Shaping an antibody Fv against a hemerythrin family protein

The target was a hemerythrin family protein from Spirochaetales. Its site was a largely charged helical surface with a small hydrophobic patch and an adjoining loop.

Target sequence: MESEDLVKWEDRYSVGIQLMDDQHKELIRLTNELYKSCLASDEAARAYFTTTIKATVDYVKYHFAAEEKLLENIKYPDIGNHKKWHESFVKQVLEDAQNFEDGKKFVPNTFVRFLKDWILSHIAVEDQNYALYIQNLKKQGVLAETIGM

Starting Fv: VH: EVQLQESGPSLVKPSQTLSLTCSVTGDSVTNLAVSWIRKFPGNKLEYMGYINNDGDIYYHPSLKSRISITRDTSKNQYYLQLNSVTTEDTATYYCARGSLSYWGQGTSVTVSS VL: DIVLTQSPATLSVTPGDSVSLSCRASQSVEVWLHWYQQKSHESPRLLIKYAYILDSGIPSRFSGSGSGTDFTLSINSVETEDFGMYFCQQSYTLPYTFGGGTKLEIK

In silico complex, binder last:
């Protein structure tokens, strides 16, 4: 059946770092999986949503840890704010997961759109800032090997 | 605020059926997911199962042949039945929210001749 | 089933001490681990959810850390009201399971 993806990868989302781009694509894939499970009404689709929300939370934390390690290694000046945004988002998503498990009225479509908007906004602004920082380090010949470009 | 309270007999004879009720009160109480947990003498906790807000049910595999979890959404009540009890079913029984974020006060049940 | 092993079984301390309680899972539970306090004649009370998030109304002297298989509950400057049993619980996979508990008692 033709369930459209909520969000598609676009080249403008690239941060120019293969590892980060691959992880960003996986976040988009998981968001689309959650969206598609919201559209289904049978029992199997709801069970799939439960499993997928946990996998998404786990992957978000994995990605944030990998990204923060990269930023530490290159001594990115604004890493403190970047970590704060990561932590705030993770706490919100975990609270939403608890509400879903309690059977509270939870609007999965609203959650999935929040997830999409946050991920893309973060990628389009904060991650581009560190991509520019890395590009400048590469031009100076300092860190090309470390960032795997 | 949501409140959960367990009720039922404190003494049940071996081979009988243990029947407990969890009464839920407070704001926005309709269609909560409820879990059942028991605590044995010696502080061992065992997750027994749940009923979700859409009626889906889970039973711990070791109890599946003897346990029934049901609800009456019009009364905001949730029920636990455990058939063919033995002295090993002596425990304090709790109901809790689906995430186990909030527990009732518990009810002590002794299985004895 | 995922086995949660808590250590130590008993921890005797003086009020004002800082303590750490350990919970180890037999396989990864990622961050789906929670900590409860149970005092005598009371029901369990959620303290820490998802490894490190303080539940509403819990004093800031409690904190949690870890992910995967090794988790720690820390109490900075134990108060007399903190004595009792502490349990960890995983919600990664069904059946949910609990640790055997740590008793925090006055020295």
């Amino acid at each position: 059946m033709e369930s459209e993806d909520l969000v598609k990868w676009e080249d403008r989302y690239s941060v120019g770092i293969q590892l980060m781009d691959d992880q960003h694509k996986e976040l988009i894939r998981l968001t689309n999986e959650l969206y598609k499970s919201c559209l289904a009404s049978d029992e199997a689709a709801r069970a799939y949503f439960t499993t997928t929300i946990k996998a998404t939370v786990d992957y978000v934390k994995y990605h944030f840890a990998a990204e923060e390690k990269l930023l530490e290694n290159i001594k990115y000046p604004d890493i403190g704010n970047h970590k704060k945004w990561h932590e705030s988002f993770v706490k919100q998503v975990l609270e939403d997961a608890q509400n879903f498990e309690d059977g509270k009225k939870f609007v999965p479509n609203t959650f999935v759109r929040f997830l999409k908007d946050w991920i893309l906004s973060h990628i389009a602004v904060e991650d581009q800032n560190y991509a520019l920082y890395i590009q400048n380090l590469k031009k100076q010949g300092v860190l090309a090997e470390t960032i795997g470009m | 605020e949501v409140q959960l309270q367990e009720s039922g007999p404190s003494l049940v004879k071996p081979s009988q059926t243990l029947s407990l009720t969890c009464s839920v009160t407070g704001d926005s109480v309709t269609n909560l997911a409820v879990s059942w947990i028991r605590k044995f003498p010696g502080n061992k906790l065992e997750y027994m199962g749940y009923i979700n807000n859409d009626g889906d049910i889970y039973y711990h595999p070791s109890l599946k042949s003897r346990i029934s979890i049901t609800r009456d959404t019009s009364k905001n009540q949730y029920y636990l039945q455990l058939n063919s009890v033995t002295t090993e079913d002596t425990a304090t029984y709790y109901c809790a929210r689906g995430s186990l974020s909030y527990w009732g006060q518990g009810t002590s049940v002794t299985v004895s001749s | 089933d995922i086995v949660l092993t808590q250590s130590p079984a008993t921890l005797s301390v003086t009020p004002g001490d800082s303590v750490s309680l350990s919970c180890r899972a037999s396989q990864s539970v990622e961050v789906w681990l929670h900590w409860y306090q149970q005092k005598s004649h009371e029901s369990p009370r959620l303290l820490i959810k998802y490894a490190y998030i303080l539940d509403s109304g819990i004093p800031s002297r409690f904190s949690g850390s870890g992910s995967g298989t090794d988790f720690t509950l820390s109490i900075n400057s134990v108060e007399t009201e903190d004595f009792g049993m502490y349990f960890c619980q995983q919600s990664y996979t069904l059946p949910y399971t609990f640790g055997g508990g740590t008793k925090l008692e006055i020295k």

All structures and binding effects here were predicted by computation, not measured in a laboratory. Numbering runs sequentially along each chain, and residues without a heavy-chain or light-chain label belong to the target. Each step mutated the working design, the best found so far.

The first step was heavy-chain S99F + light-chain W32M. The serine had touched Glu101 and hydrogen-bonded to Asp102, while the tryptophan lay against Lys54 and Val57 and hydrogen-bonded to Asp58. Predicted binding was greatly reduced, and the starting Fv was kept. No reliable structure emerged, though both replacements removed hydrogen-bonding groups, a plausible cost on so polar a surface.

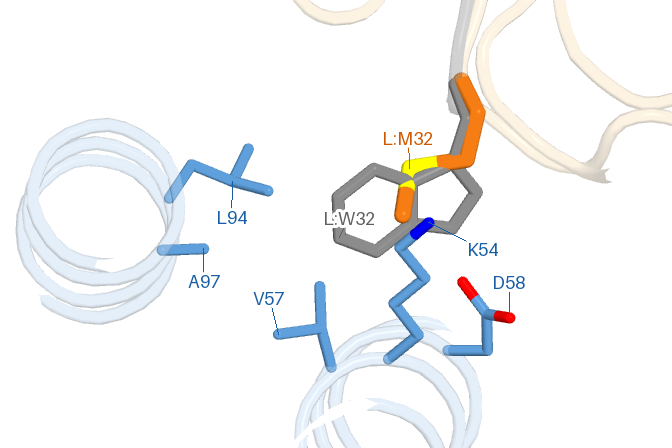
Light-chain W32M is overlaid on the earlier pose near Lys54, Val57 and Asp58, with the old side chain gray, the new one orange and target residues blue. Throughout, dashed lines are the polar contacts of just the one model drawn; the text counts only contacts that most of the models share.

Next came heavy-chain A33M + light-chain S91D. The alanine had rested on Asp102, their backbones hydrogen-bonded, and the serine's backbone had bonded to Lys54. The pair was predicted to be very harmful and was dropped. The complex could not be modelled confidently, leaving crowding by methionine and repulsion between the new aspartate and Glu101 as possibilities.

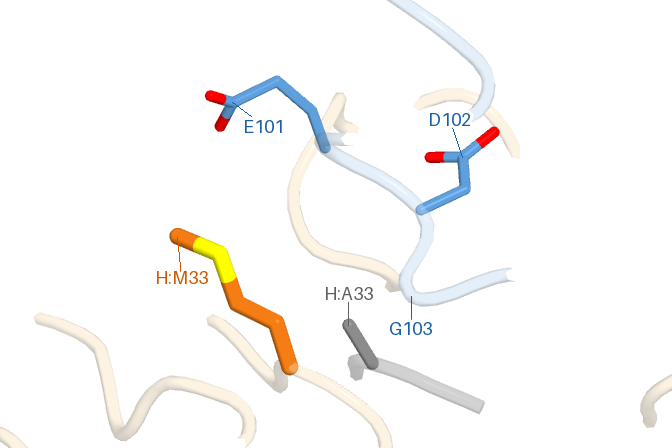
Heavy-chain A33M is shown with Glu101, Asp102 and Gly103.

Light-chain V31I + Y96K replaced a valine touching Lys61 and a tyrosine hydrogen-bonded to Glu101. Predicted binding improved, and this became the working design. Isoleucine reached Leu94 as well as Lys61, and lysine formed a salt bridge with Glu101. New backbone hydrogen bonds linked heavy-chain Gly98 to Asp102 and light-chain Tyr92 to Lys54. Added hydrophobic contact and complementary charge may both have contributed.

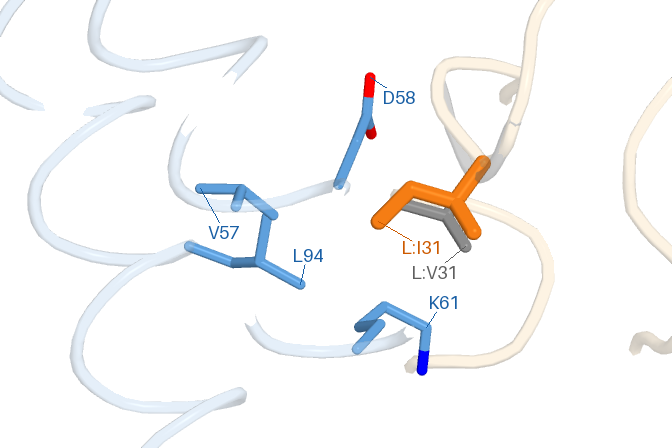
Light-chain V31I is shown among Val57, Asp58, Lys61 and Leu94.

In heavy-chain N53E + light-chain I53L, the original asparagine had hydrogen-bonded to Arg46 and touched Gly103, and the isoleucine had contacted Lys91 and Leu94. Predicted binding was essentially unchanged, so the working design stayed. Glutamate made a salt bridge with Arg46, while leucine lost Lys91. Small gains and losses may have cancelled.

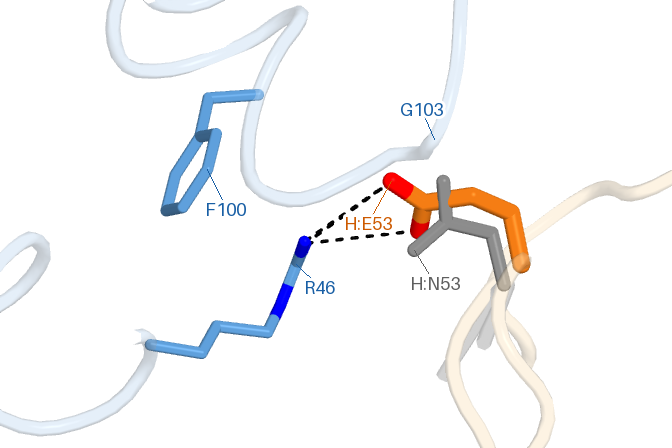
Heavy-chain N53E appears beside Arg46, Phe100 and Gly103.

Heavy-chain G98L + S101G altered two CDR-H3 residues that hydrogen-bonded to Asp102, the glycine through its backbone. The mutations were predicted to destabilize the complex severely and were discarded. No dependable pose was found. Leucine's bulk or the missing serine hydroxyl could have disturbed the loop's fit around Asp102.

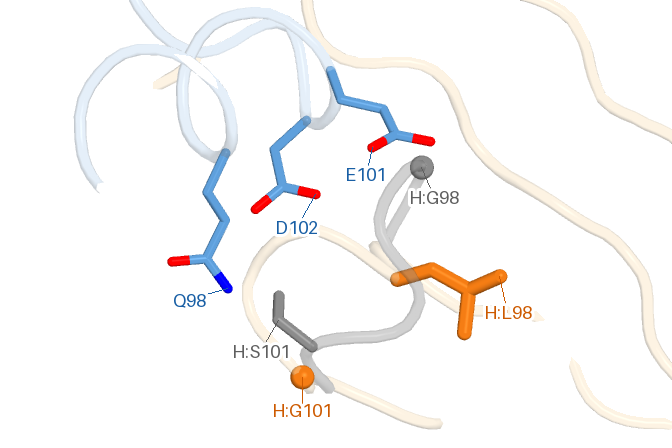
Heavy-chain G98L + S101G is overlaid on the earlier pose near Gln98, Glu101 and Asp102.

Heavy-chain S99Y + light-chain Y52L changed the serine contacting Glu101 and Asp102, and a tyrosine that only grazed Lys61, Val90 and Leu94. Predicted binding fell sharply, and neither mutation was kept. The pose was again uncertain. Both aromatic replacements of this serine had now fared badly, suggesting limited room, although neither was tested alone.

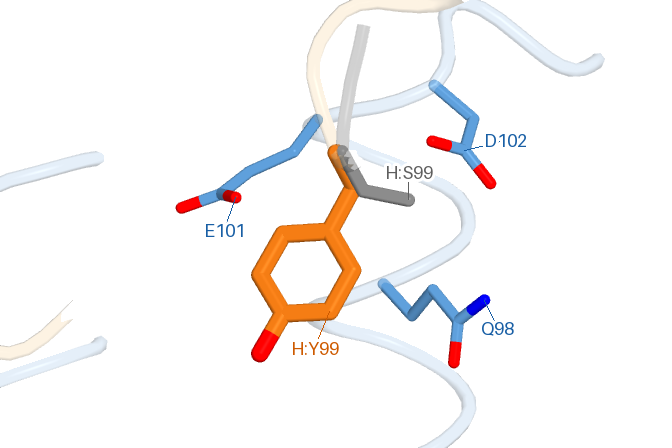
Heavy-chain S99Y is drawn with Gln98, Glu101 and Asp102.

The following step, heavy-chain S101I + light-chain S91N, replaced serines hydrogen-bonded to Asp102 and Lys54, respectively. It was predicted to be harmful and was set aside. Isoleucine leaned on Gln98 but could not bond to Asp102. Asparagine kept the backbone bond to Lys54 and added a hydrogen bond to Glu101. The lost Asp102 bond may have mattered, or the larger side chains may have fitted poorly.

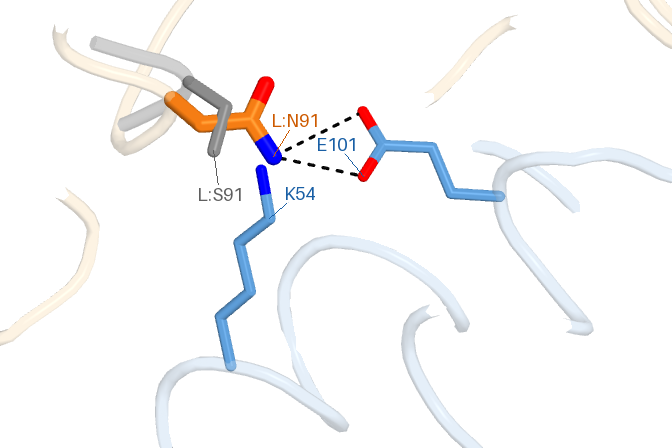
Light-chain S91N is shown with Lys54 and Glu101.

Heavy-chain N53D + light-chain E30Q changed the asparagine bonded to Arg46 and a glutamate lying against the similarly charged Asp58. The pair was predicted to be harmless but no real help, and was not adopted. Aspartate formed a salt bridge with Arg46, and glutamine touched Asp58 without the repulsion. These contacts did not explain the absence of a gain.

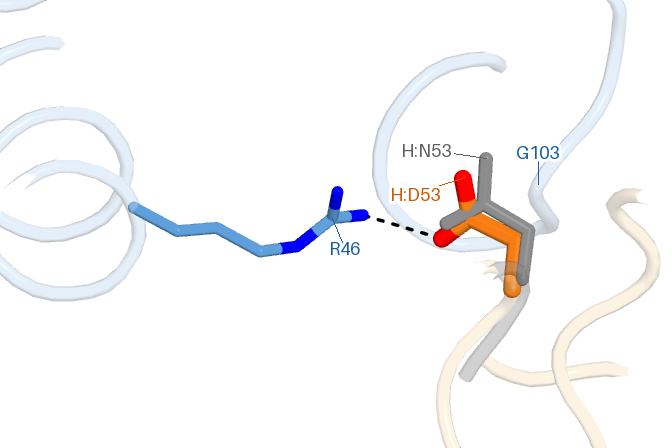
Heavy-chain N53D appears with Arg46 and Gly103.

Light-chain I31H + K49N replaced the isoleucine on Lys61 and Leu94, and a framework lysine that paired with Glu95 and hydrogen-bonded to Gln98. Predicted binding was much reduced, and the working design stood. Histidine lost Leu94, asparagine kept only the Gln98 bond, and heavy-chain Ser101 released Asp102. Losing hydrophobic contact and a salt bridge together was probably costly.

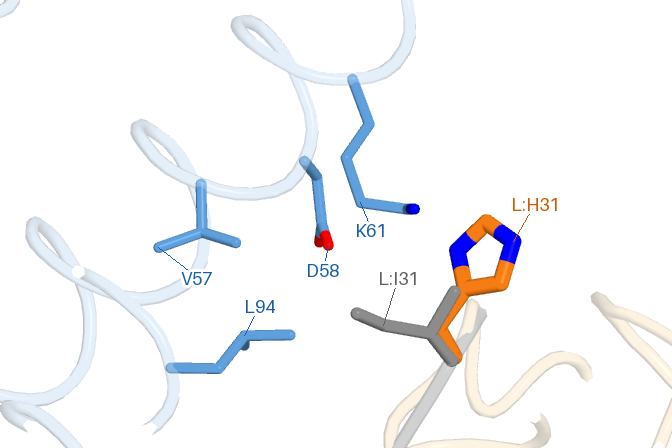
Light-chain I31H is drawn among Val57, Asp58, Lys61 and Leu94.

Heavy-chain N52D + G98S involved an asparagine resting on Arg46 and the glycine whose backbone bonded to Asp102. This pair was predicted to stabilize the complex and entered the working design. Aspartate made a salt bridge with Arg46, while serine kept the backbone bond and touched Glu101. Either gain, or both, apparently outweighed the loss of the bond from heavy-chain Ser101 to Asp102.

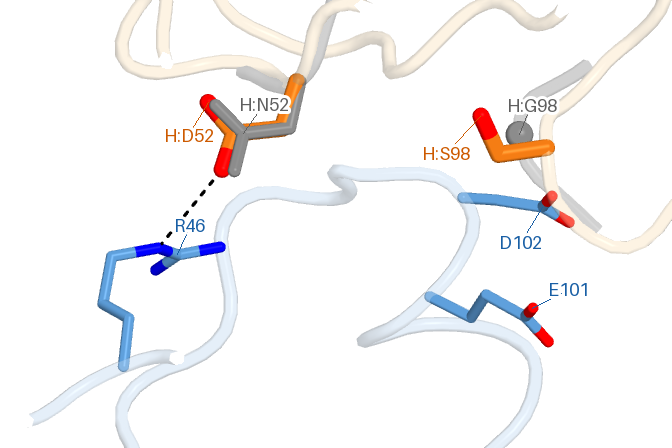
Heavy-chain N52D + G98S is shown with Arg46, Glu101 and Asp102.

Light-chain Y50A + K96N removed a tyrosine lying on Leu94 and the lysine paired with Glu101. The prediction was one of severe harm, so both mutations were rejected. Alanine still touched Leu94, but asparagine made no lasting contact, and light-chain Ile31 lost Lys61 and Leu94. The missing salt bridge and looser packing were likely causes.

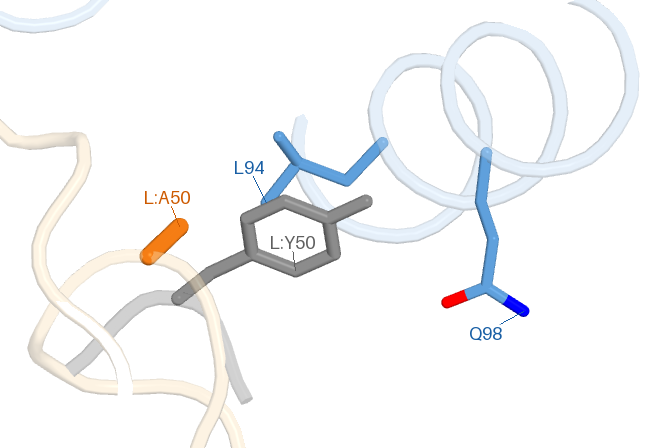
Light-chain Y50A appears beside Leu94 and Gln98.

Light-chain Y52F + Y92A changed one tyrosine that brushed Lys61 and Val90 and another whose backbone bonded to Lys54. Predicted binding was reduced, and the pair was dropped. Phenylalanine settled against Lys61, but alanine lost the bond and scarcely reached Lys54. The ring of light-chain Tyr92 may have helped position its backbone.

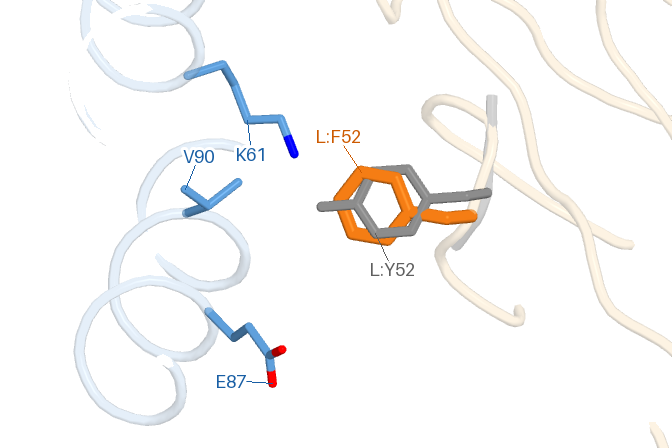
Light-chain Y52F is shown with Lys61, Glu87 and Val90.

In heavy-chain L32I + light-chain Y50K, the leucine had only skimmed Asp102 and Gly103, whereas the tyrosine had lain on Leu94. Strong destabilization was predicted, and the working design was retained. There was no trustworthy pose, but a charged lysine would plausibly suit Leu94 less well than an aromatic ring.

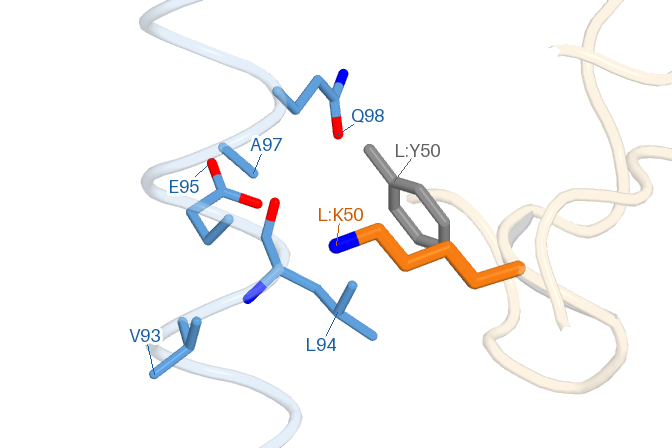
Light-chain Y50K is overlaid on the earlier pose near Leu94, Glu95 and Gln98.

Heavy-chain D27A + light-chain K49S replaced an aspartate with no consistent target contact and the lysine hydrogen-bonded to Gln98. This step was predicted to be highly harmful and was not carried forward. No convincing structure resulted. Serine may have been too short to reach Gln98, though an indirect effect on CDR-H1 was also possible.

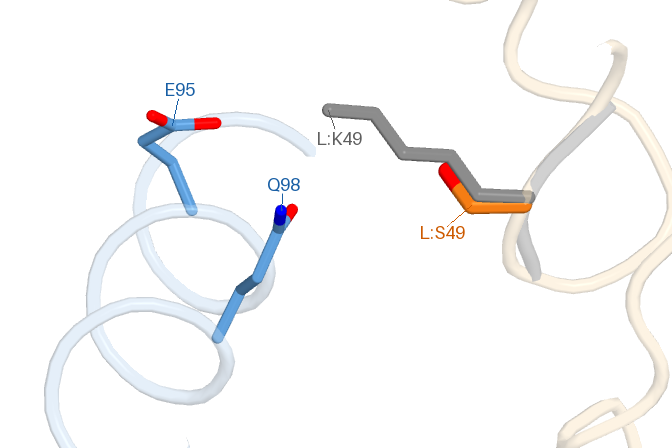
Light-chain K49S is overlaid on the earlier pose beside Glu95 and Gln98.

Light-chain I31F + S91D changed the isoleucine touching Lys61 and Leu94 and the serine whose backbone bonded to Lys54. Predicted binding declined, leaving the working design in place. Phenylalanine additionally reached Val57 and Asp58. Aspartate kept the backbone bond but put negative charge near Glu101, and light-chain Tyr92 lost its bond to Lys54. Repulsion may have outweighed the broader packing.

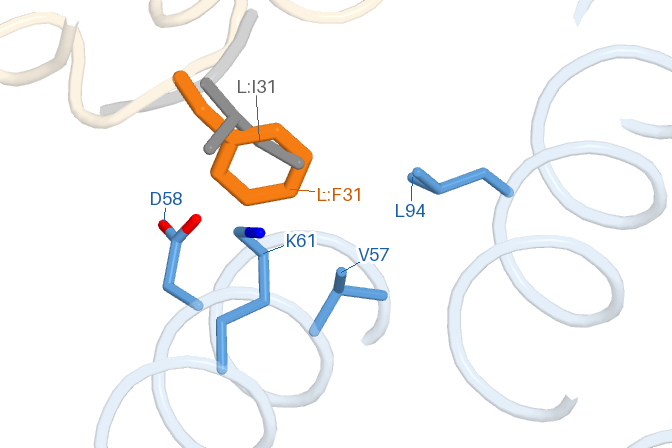
Light-chain I31F is shown among Val57, Asp58, Lys61 and Leu94.

The best design overall carried heavy-chain N52D + G98S and light-chain V31I + Y96K. Its predicted binding was greatly improved over the start, and its interface was modelled with moderate confidence.

Final Fv: VH: EVQLQESGPSLVKPSQTLSLTCSVTGDSVTNLAVSWIRKFPGNKLEYMGYIDNDGDIYYHPSLKSRISITRDTSKNQYYLQLNSVTTEDTATYYCARSSLSYWGQGTSVTVSS VL: DIVLTQSPATLSVTPGDSVSLSCRASQSVEIWLHWYQQKSHESPRLLIKYAYILDSGIPSRFSGSGSGTDFTLSINSVETEDFGMYFCQQSYTLPKTFGGGTKLEIK

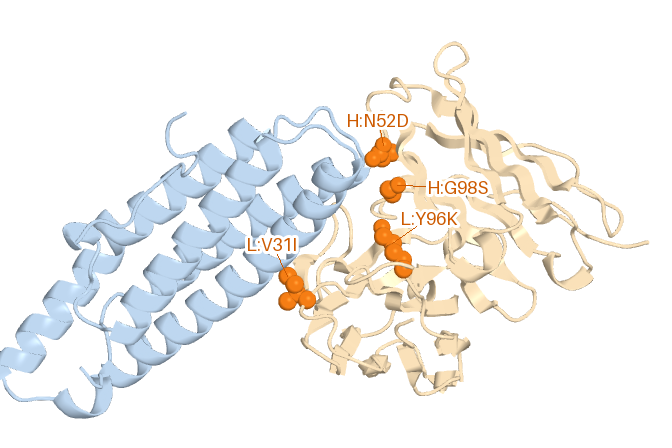
The final complex is shown with the target pale blue, the binder pale orange and the mutated side chains as orange spheres.

Because mutations came in pairs, the preferences at single positions remained inferences. The predictions favored complementary charges, with aspartate at heavy-chain 52 joining heavy-chain Asp54 at Arg46, and lysine at light-chain 96 facing Glu101. Around Asp102 they favored small residues making backbone hydrogen bonds: heavy-chain Ala33, Ser98 and Ser99. Around Leu94 they favored the aliphatic and aromatic side chains of light-chain Ile31, Trp32 and Tyr50, supported by light-chain Lys49 at Gln98 and the backbones of light-chain Ser91 and Tyr92 at Lys54.

The predictions argued against bulky residues beside Asp102, an acid at light-chain 91, a shorter side chain at light-chain 49, and small or polar replacements over Leu94. An extra acid at heavy-chain 53 brought no predicted benefit, even though it formed a salt bridge.